# Variants of an antibody Fv against a helical face of ribonuclease VapC

The binder covered a mostly helical face of its target, edged by loops. Two features of this surface mattered to any side chain placed there: greasy patches of valine, leucine, isoleucine and alanine, and, among them, charged residues of both signs. The target was ribonuclease VapC from an unclassified Candidatus Omnitrophota bacterium, and the sequence used may be one domain of it. VapC proteins are best known as the toxin half of bacterial toxin-antitoxin pairs.

The binder was an antibody Fv, made of a heavy-chain domain (VH) and a light-chain domain (VL). The complexes and the changes in binding were all computed, by a model that judged predicted interfaces; nothing here was measured.

Target sequence: MTFLDTNVILRYFVWDDPVKGERARRLFARIHAGRERVMTSVLVVAEVVWVAESQYGYPKVKLIELLQRFLNTPNLEIDRKDLLLAAVNLFELQPIDFIDAYHAVLMQTLGIQQIYSYDTDFDHVAGLRRIEP

Starting design: VH: EVQLQESGPSLVKPSQTLSLTCSVTGDSVTSQAWSWIRKFPGNKLEYMGYISYRGRTFYHPSLKSRISITRDTSKNQHYLQLSSVTTEDTATYYCANGLLEYWGEGTLVTVSA VL: DIVLTQSPATLSVTPGDSVSLSCRASQSVLVFLHWYQQKSHESPRLLIKYASTLVSGIPSRFSGSGSGTDFTLSINSVETEDFGMYFCQQGYLIPFTFGGGTKLEIK

In silico complex, binder last:
């Protein structure tokens, strides 16, 4: 079992360094074939999305494609991948960013209906009540 | 309050294209995703697909070669087209928002010669 | 696709009875299971979202429970306006899927 870090994922999906990109592609080929078992964290996924958006200018349609390809990689373990998969759907269907979609999914799963937030984007999330301190 | 209304022909001949319109009032067609669902005789519901608020589409794999969902932001409408229909496409067609929280009234489309 | 199996297919009761309707998913949908009522000649009406959250305006005699694969819609003291079709729907993975329905009818 090996931990998969943000920068390897970015080289594979963004392809901004062809040498490291090709090495990452070969790693992902081994993962797909079941020759490697890897894991990563929700925080790494969040960082990948943030970097792809903020530093590489990915529009949301490309972020969704990246997330779908990455999260559906076989032999990749992520704690609470089930929440991440649901969050991608909410990210696609409602005008909120991915991190807010993840938290909305988490709240729905825990039965938490109220959130302290200054971010009015949560007013668009069905079943959640935004309140301010 | 958001309201959805389906419109289009109630009778379509086999091999033709079924075309339906969903008119949205009380919200913009670009404010969220919009879905199409159909209900067959015998009460079987089938999710057909959506168009996202950015215009990205998803189609149920069983319909992928025959379905198109589009929108016109100036008319605040979204559309369903289903090509090469057969009598098995006879159903009540509904539009709904992306999370299926509210639905239009539905329109029965019969496919027969 | 995630298959939702509803049981029973038909439930015959008299007004005032309390009933439970079952929905079983072929794989976990977490809490992303929703319940709809559809009366004759009407569109589906959302009753319960996220397994147990009662939608605003829906009578408190309706309740939902469950998570993962096994879900229940309960109606405490059925009223005459409650007769009709009930569907479950999973909102965990796209494409969304529906159960086959339970018809609640007068005995």
């Amino acid at each position: 079992m090996t931990f998969l870090d943000t920068n390897v994922i970015l080289r594979y999906f963004v392809w901004d360094d062809p040498v490291k990109g090709e090495r990452a592609r070969r790693l992902f080929a081994r993962i797909h074939a079941g020759r490697e078992r890897v894991m990563t964290s929700v925080l790494v996924v969040a960082e990948v999305v943030w970097v792809a958006e903020s530093q590489y200018g990915y529009p949301k349609v490309k972020l969704i494609e990246l997330l779908q390809r990455f999260l559906n990689t076989p032999n990749l373990e992520i704690d609470r991948k089930d929440l991440l998969l649901a969050a991608v759907n909410l990210f696609e269907l409602q005008p909120i960013d991915f991190i807010d979609a993840y938290h909305a999914v988490l709240m729905q799963t825990l039965g938490i209906q109220q959130i302290y937030s200054y971010d009015t984007d949560f007013d668009h999330v069905a079943g959640l009540r935004r309140i301010e301190p | 309050e958001v309201q959805l209304q389906e419109s289009g022909p109630s009778l379509v001949k086999p091999s033709q294209t079924l075309s339906l319109t969903c008119s949205v009032t009380g919200d913009s067609v670009t404010s969220q995703a919009w879905s199409w669902i159909r209900k067959f005789p015998g009460n079987k519901l089938e999710y057909m697909g959506y168009i996202s608020y950015r215009g990205r589409t998803f189609y149920h794999p069983s319909l992928k070669s025959r379905i198109s969902i589009t929108r016109d932001t100036s008319k605040n409408q979204h559309y369903l087209q289903l090509s090469s229909v057969t009598t098995e496409d006879t159903a009540t067609y509904y539009c709904a928002n992306g999370l299926l929280e509210y639905w239009g009234e539905g329109t029965l489309v019969t496919v027969s010669a | 696709d995630i298959v939702l199996t509803q049981s029973p297919a038909t439930l015959s009761v008299t007004p005032g009875d309390s009933v439970s309707l079952s929905c079983r998913a072929s794989q976990s949908v977490l809490v992303f299971l929703h319940w709809y009522q559809q009366k004759s000649h009407e569109s589906p009406r959302l009753l319960i979202k996220y397994a147990s959250t009662l939608v605003s305006g829906i009578p408190s005699r309706f309740s939902g429970s469950g998570s993962g694969t096994d879900f229940t819609l309960s109606i405490n003291s059925v009223e005459t306006e409650d007769f009709g079709m009930y569907f479950c729907q999973q909102g965990y993975l796209i494409p969304f899927t529906f159960g086959g329905g339970t018809k609640l009818e007068i005995k």

Residues are numbered sequentially along each chain as shown, not by an antibody numbering scheme.

In the starting model, VH lay over target residues K60, E92, L93, Q94 and P95. Its Y50 hydrogen-bonded to E92, its R56 formed a salt bridge with the same glutamate, and its L99 rested against L93 and Q94. VL covered D82, A86, N89, V105, Q108 and T109, mainly through L30, F32, Y50, Y92 and I94, while its F96 reached L93.

Each variant below carried one mutation and was compared with the template, meaning the best design up to that point. A mutation entered the template only if the variant was predicted to bind better.

## 1. VH R54L

R54 sat in CDR-H2 of VH, lying against K60 of the target, so two positive charges were close together. The mutation replaced this arginine with leucine, which is uncharged and greasy.

The predicted effect was positive, and L54 was carried into the template. The new leucine still lay against K60 and also touched V61. Removing the like charge beside K60, while adding a greasy contact with V61, probably accounts for the gain.

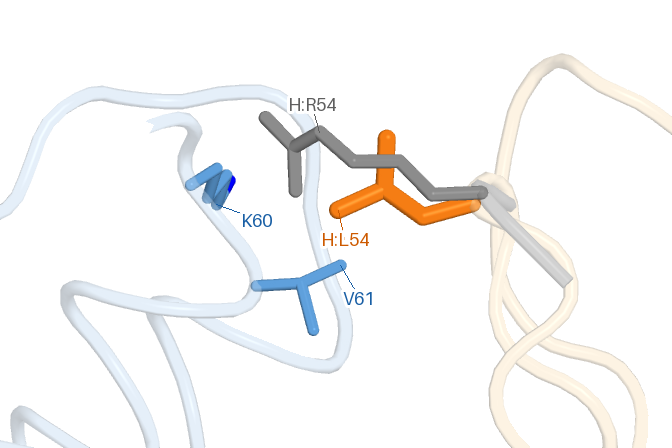
Close-up of VH R54L with target residues K60 and V61; the old side chain is gray, the new one orange and the target's residues blue. Only one of the repeated predictions is pictured each time, with dashes for its possible hydrogen bonds; some don't hold up in repeat predictions, and the text doesn't count them.

## 2. VH S52R

S52, also in CDR-H2, was a small polar residue with only marginal contact to E92 of the target. Arginine is much larger and carries a positive charge, opposite to that of E92.

The mutation was predicted to be very harmful, and the template kept S52. The model could not place R52 with confidence, so no new contacts can be read from it. The likeliest problem is size: a long side chain may not fit where a serine had been, whatever its charge.

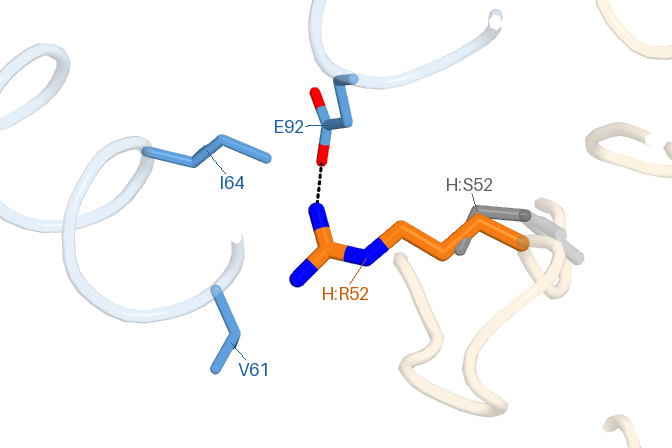
Close-up of VH S52R with target residues V61, I64 and E92.

## 3. VH R56L

R56, near the end of CDR-H2, did two jobs in the template. It formed a salt bridge with E92 and rested against V61. Leucine could offer the second kind of contact but not the first.

This change was expected to reduce affinity, and R56 stayed. L56 kept its contact with V61, and VH Y53 newly touched L93, but the salt bridge was gone. Loss of the charge pairing with E92 is the probable cause.

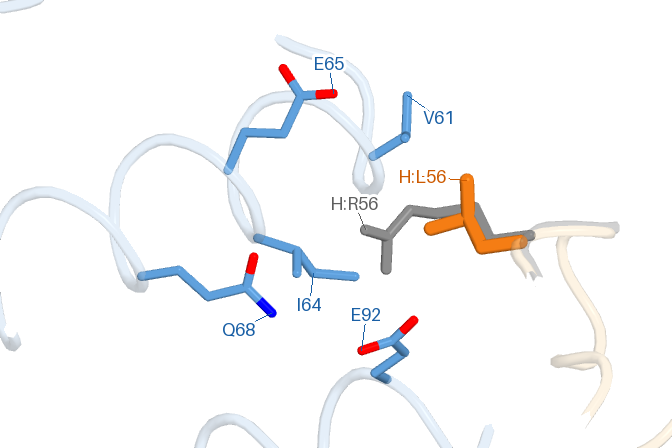
Close-up of VH R56L with target residues V61, I64, E65, Q68 and E92.

## 4. VH R56W

The same arginine, with its salt bridge to E92 and its contact with V61, was next replaced by tryptophan, a large aromatic residue without charge.

Again the predicted effect was negative, and the template was unchanged. W56 spread over K60, V61, I64 and E92, more of the target than R56 had touched. In exchange, the salt bridge disappeared and the neighboring VH L54 lost its contacts with K60 and V61. Broader contact apparently did not make up for these losses.

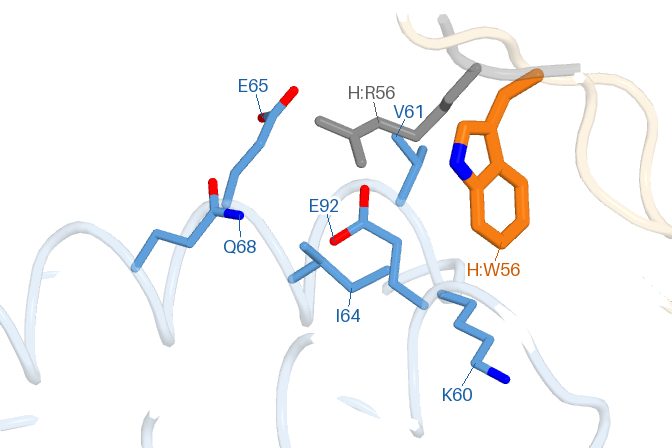
Close-up of VH R56W with target residues K60, V61, I64, E65, Q68 and E92.

## 5. VL Y92T

Y92 lay in CDR-L3 of VL. Its side chain hydrogen-bonded to the backbone of D82 and rested against D82 and A86, while its own backbone hydrogen-bonded to N89. Threonine keeps a hydroxyl group but is much smaller and has no aromatic ring.

A large loss of affinity was predicted, so Y92 was retained. T92 kept only the backbone hydrogen bond to N89. VL F96 also lost its contact with L93, although VH Y53 gained one there and a hydrogen bond to the backbone of Q94. Threonine was probably too small to replace the tyrosine's contacts with D82 and A86.

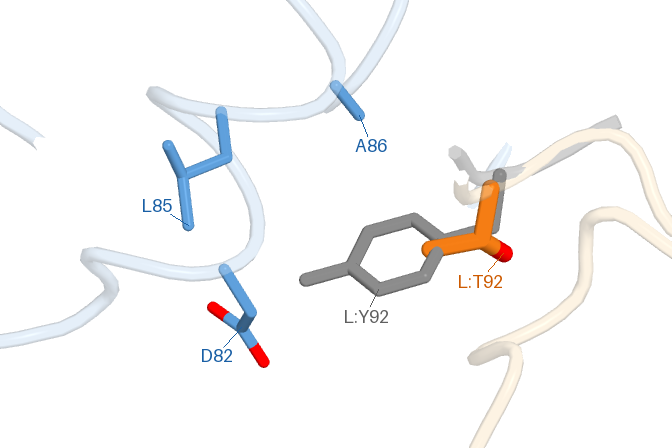
Close-up of VL Y92T with target residues D82, L85 and A86.

## 6. VL L30E

L30, in CDR-L1, rested against D82 of the target. The mutation to glutamate exchanged a greasy side chain for a negatively charged one, next to a residue that is itself negative.

The variant was predicted to be far worse than the template, which kept L30. E30 had no reliable position in the model, so its contacts are unknown. Repulsion between like charges at D82, together with the loss of a greasy side chain, is a reasonable inference.

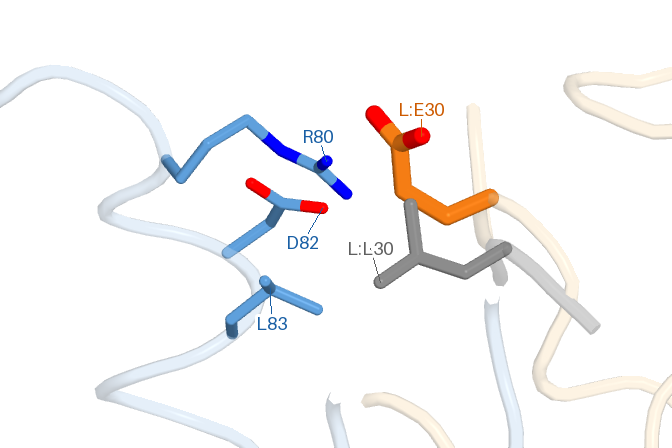
Close-up of VL L30E with target residues R80, D82 and L83.

## 7. VH Y53F

In the template, Y53 of CDR-H2 hydrogen-bonded to K60 and lay against K60, Q94 and P95. Phenylalanine keeps the aromatic ring but lacks the hydroxyl group.

The mutation was expected to reduce affinity and was not adopted. F53 still touched K60, Q94 and P95, and added L93, yet it no longer hydrogen-bonded to K60. With the ring's contacts otherwise preserved, the missing hydrogen bond is the most likely explanation.

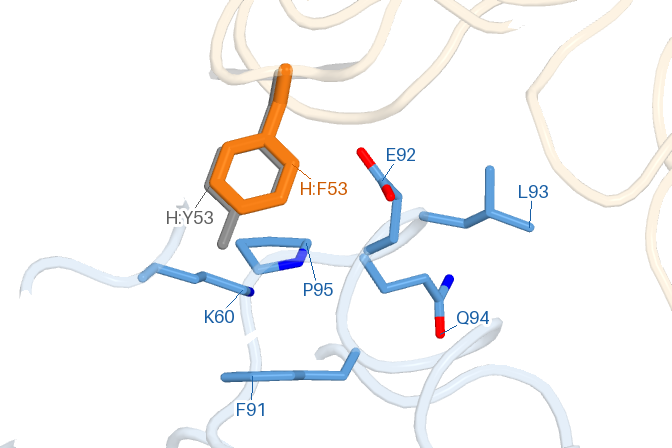
Close-up of VH Y53F with target residues K60, F91, E92, L93, Q94 and P95.

## 8. VL Y92R

This variant returned to VL Y92, whose side chain bonded to the backbone of D82 and rested against D82 and A86. Arginine is long and positively charged, so on charge alone it might seem suited to a site beside an aspartate.

The prediction was harmful, and Y92 stayed in place. R92 made no side-chain contact with D82; only the backbone hydrogen bond to N89 remained. Elsewhere, the shifts matched those of Y92T: VL F96 left L93, while VH Y53 gained L93 and the backbone of Q94. Losing the tyrosine's contacts again seems to be the main cost.

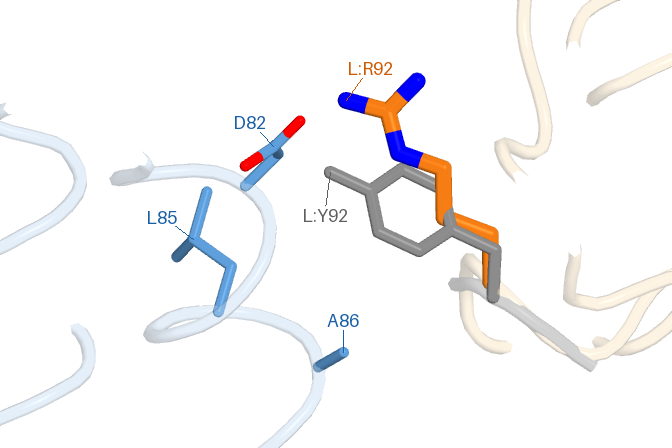
Close-up of VL Y92R with target residues D82, L85 and A86.

## 9. VH R56K

Here VH R56, which paired with E92 and touched V61, became lysine. This is the most conservative change in charge available, since both residues are positive.

The predicted effect was nonetheless negative, and the template kept arginine. K56 retained the salt bridge with E92 and gained a hydrogen bond to Q68, and VH Y53 touched L93. What it lost was the contact with V61. The site may therefore need that contact as well as the positive charge.

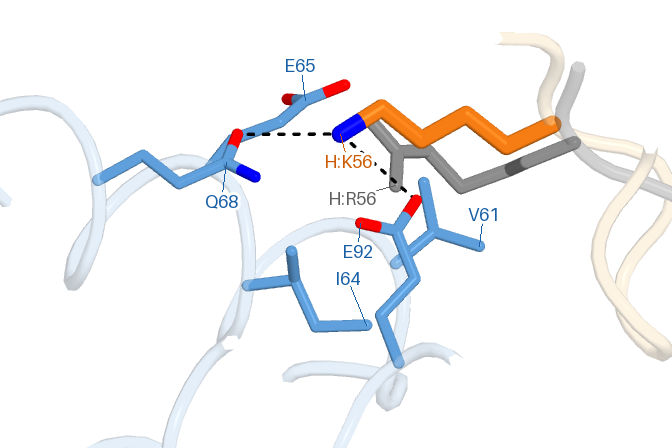
Close-up of VH R56K with target residues V61, I64, E65, Q68 and E92.

## 10. VL T53L

T53, in CDR-L2, was at the edge of the interface, with slight contact to Q113 of the target. Leucine is greasier and somewhat larger.

The mutation was predicted to be harmless, with affinity about the same, and it was not carried forward. L53 made only slight contact with Q113 and G127, and VH Y53 gained a contact with L93. A residue so far out on the rim probably has little influence either way.

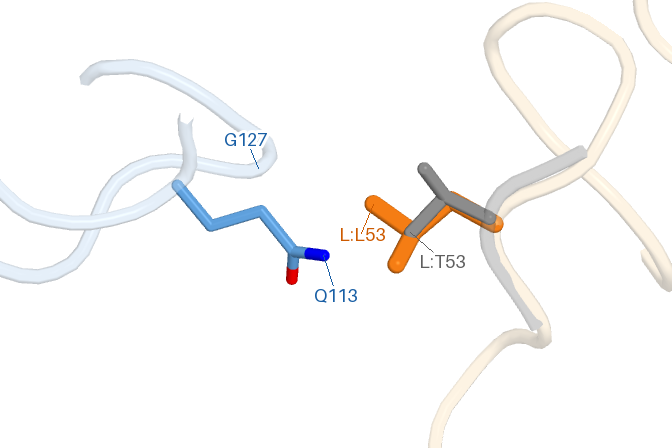
Close-up of VL T53L with target residues Q113 and G127.

## 11. VL Y50I

VL Y50, also in CDR-L2, hydrogen-bonded to Q108 and rested against it. Isoleucine is smaller, greasy and unable to form a side-chain hydrogen bond.

The mutation was expected to enhance affinity, and I50 joined L54 in the template. I50 still rested against Q108, without the hydrogen bond. Further away, VH Y53 gained a contact with L93 while VL F96 lost one. These contacts do not explain the improvement.

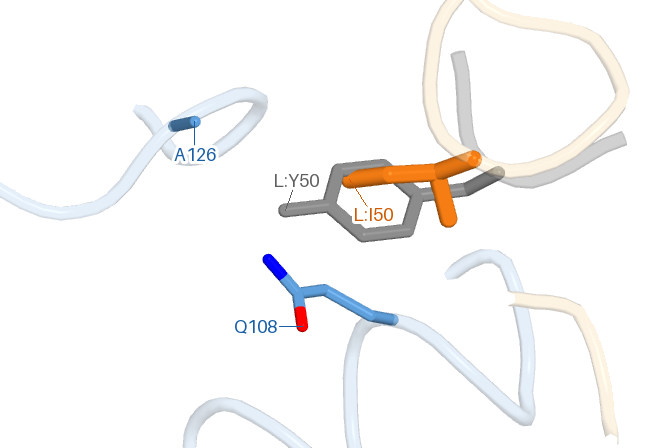
Close-up of VL Y50I with target residues Q108 and A126.

## 12. VH S52L

The small VH S52, with its marginal contact to E92, was this time replaced by leucine, which is bulkier and uncharged.

The predicted effect was strongly negative, and serine remained. As with arginine, the model gave no dependable position for the new side chain. Since a charged and an uncharged residue both did badly here, excess size is the simplest shared explanation.

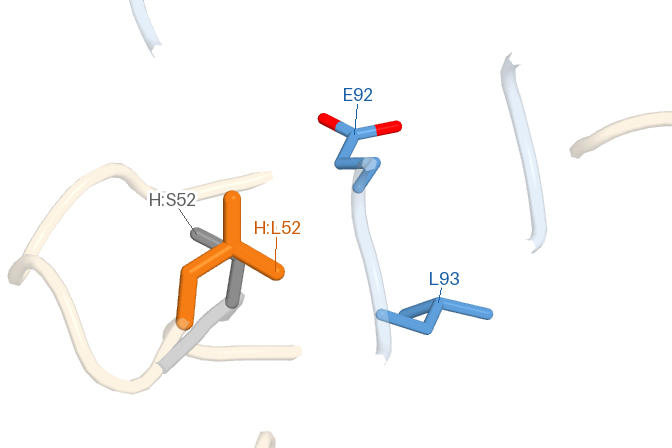
Close-up of VH S52L with target residues E92 and L93.

## 13. VL F32R

F32, in CDR-L1, lay against A86, V105 and Q108 of the target. Replacing it with arginine gave up a greasy aromatic ring for a long, charged side chain.

The mutation was predicted to be helpful, and R32 entered the template alongside L54 and I50. R32 hydrogen-bonded to Q108 but lost the contacts F32 had made, while VL F96 regained L93. The polar partner at Q108 may favor arginine, though the contacts explain the gain only in part.

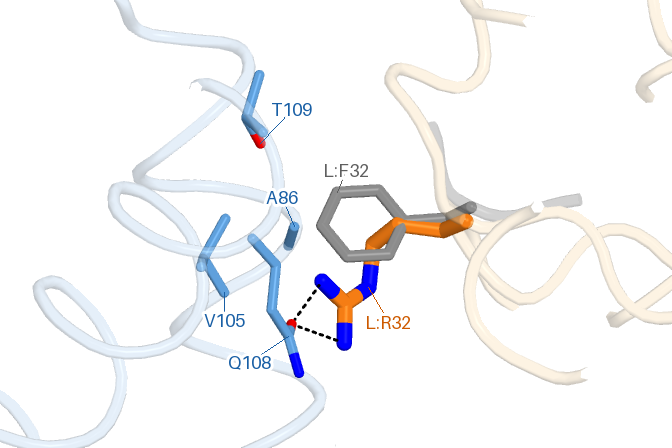
Close-up of VL F32R with target residues A86, V105, Q108 and T109.

## 14. VL L30G

In the updated template, VL L30 rested against both D82 and T109. Glycine removed its side chain entirely.

The variant was predicted to be far worse, and L30 was kept. G30 had no lasting contact with the target, and VL Y92 lost both its hydrogen bond to the backbone of D82 and its contact with A86. R32 touching A86, and a backbone hydrogen bond between VH A33 and L93, were the only gains. Without a side chain, position 30 probably could not support this corner of the interface.

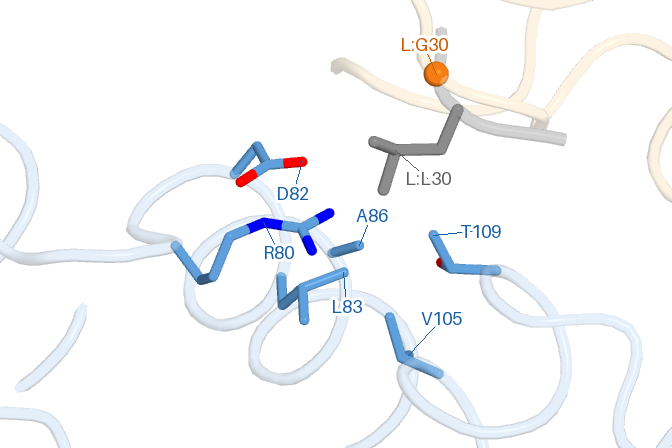
Close-up of VL L30G with target residues R80, D82, L83, A86, V105 and T109.

## 15. VH Y53V

VH Y53 now touched K60, L93, Q94 and P95 and hydrogen-bonded to K60. Valine is greasy but small, with neither ring nor hydroxyl.

The change was expected to reduce affinity, and Y53 remained. V53 made no lasting contact with the target, and VL Y92 lost its hydrogen bond to the backbone of D82. The valine was probably too small to cover the area the tyrosine had covered.

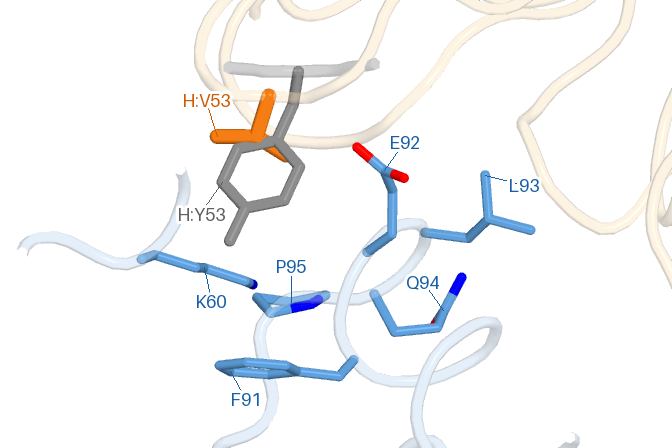
Close-up of VH Y53V with target residues K60, F91, E92, L93, Q94 and P95.

## 16. VH R56G

By this stage VH R56 had a fuller set of partners: salt bridges with E65 and E92, a hydrogen bond to Q68, and contacts with V61 and E92. Glycine has no side chain with which to make any of them.

A large drop in affinity was predicted, and the template kept R56. All of the arginine's contacts vanished, and a backbone hydrogen bond between VH A33 and L93 was the only gain. Losing charge pairing and side-chain contact together fits the size of the effect.

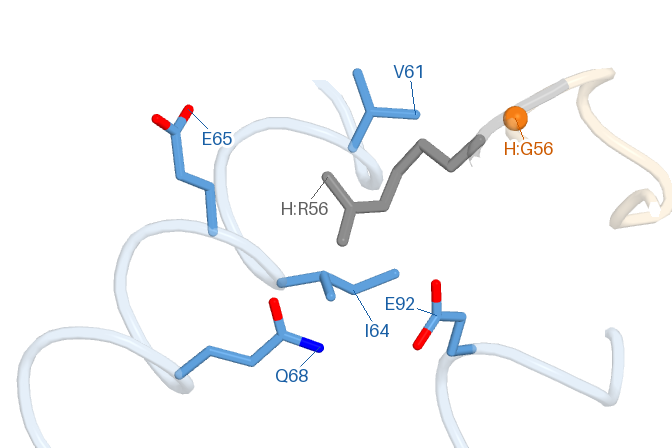
Close-up of VH R56G with target residues V61, I64, E65, Q68 and E92.

## 17. VL L30M

VL L30, resting against D82 and T109, was replaced by methionine, which is also greasy but longer and more flexible.

The predicted effect was negative, and leucine stayed. M30 touched D82 and L83 but not T109, and VL Y92 lost its hydrogen bond to the backbone of D82. A greasy character alone was evidently not enough; the shape of leucine may suit the site better.

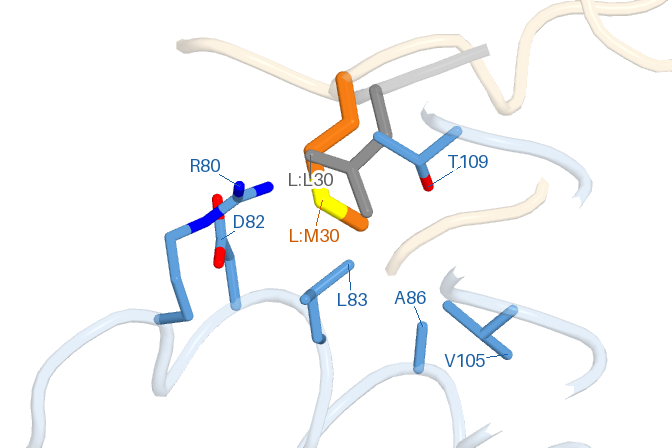
Close-up of VL L30M with target residues R80, D82, L83, A86, V105 and T109.

## The best design

The best design carried three mutations relative to the start: VH R54L, VL Y50I and VL F32R. Together they were predicted to improve affinity by a large margin.

Final design: VH: EVQLQESGPSLVKPSQTLSLTCSVTGDSVTSQAWSWIRKFPGNKLEYMGYISYLGRTFYHPSLKSRISITRDTSKNQHYLQLSSVTTEDTATYYCANGLLEYWGEGTLVTVSA VL: DIVLTQSPATLSVTPGDSVSLSCRASQSVLVRLHWYQQKSHESPRLLIKIASTLVSGIPSRFSGSGSGTDFTLSINSVETEDFGMYFCQQGYLIPFTFGGGTKLEIK

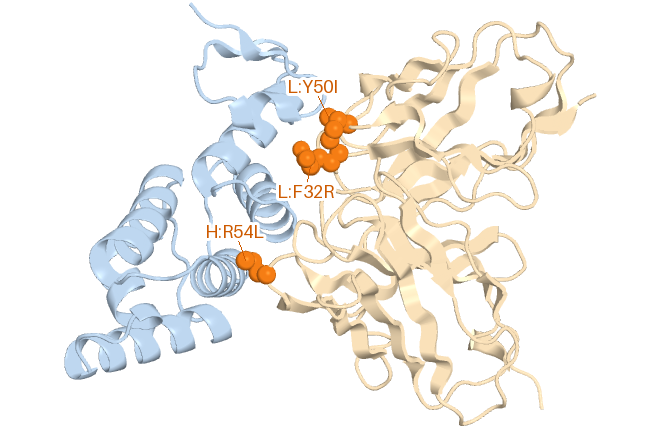
The whole final complex, with the target in pale blue, the binder in pale orange and the side chains that differ from the start as orange spheres.

## What this target wants from a binder

The predictions favor a binder that matches charge on the VH side and keeps a few well-shaped contacts on the VL side. Across E65, Q68 and E92 of the target, with V61 beside them, VH position 56 favors arginine. Leucine, tryptophan, lysine and glycine were all predicted to be worse, so neither positive charge nor greasy contact seems sufficient alone. Next to K60 and V61, VH position 54 favors leucine over arginine, and a positive charge facing K60 is best avoided. VH position 53 favors tyrosine, whose ring and hydroxyl both appear to count. VH position 52 favors a small residue, since both larger ones tried there were predicted to be very harmful.

Around D82, VL position 30 favors leucine: an acidic residue or the absence of a side chain was predicted to be much worse, and methionine also fell short. VL position 92 favors tyrosine, which reaches the backbone of D82 and touches A86. Near Q108, arginine at VL position 32 and isoleucine at VL position 50 were favored, but the reasons are less clear. Each was tested only on a template that already held earlier changes, so their benefit elsewhere is uncertain. VL position 53 seems tolerant.

L93 was touched by VH A33, Y50 and L99 and by VL F96, none of which was varied, so how much each matters remains open.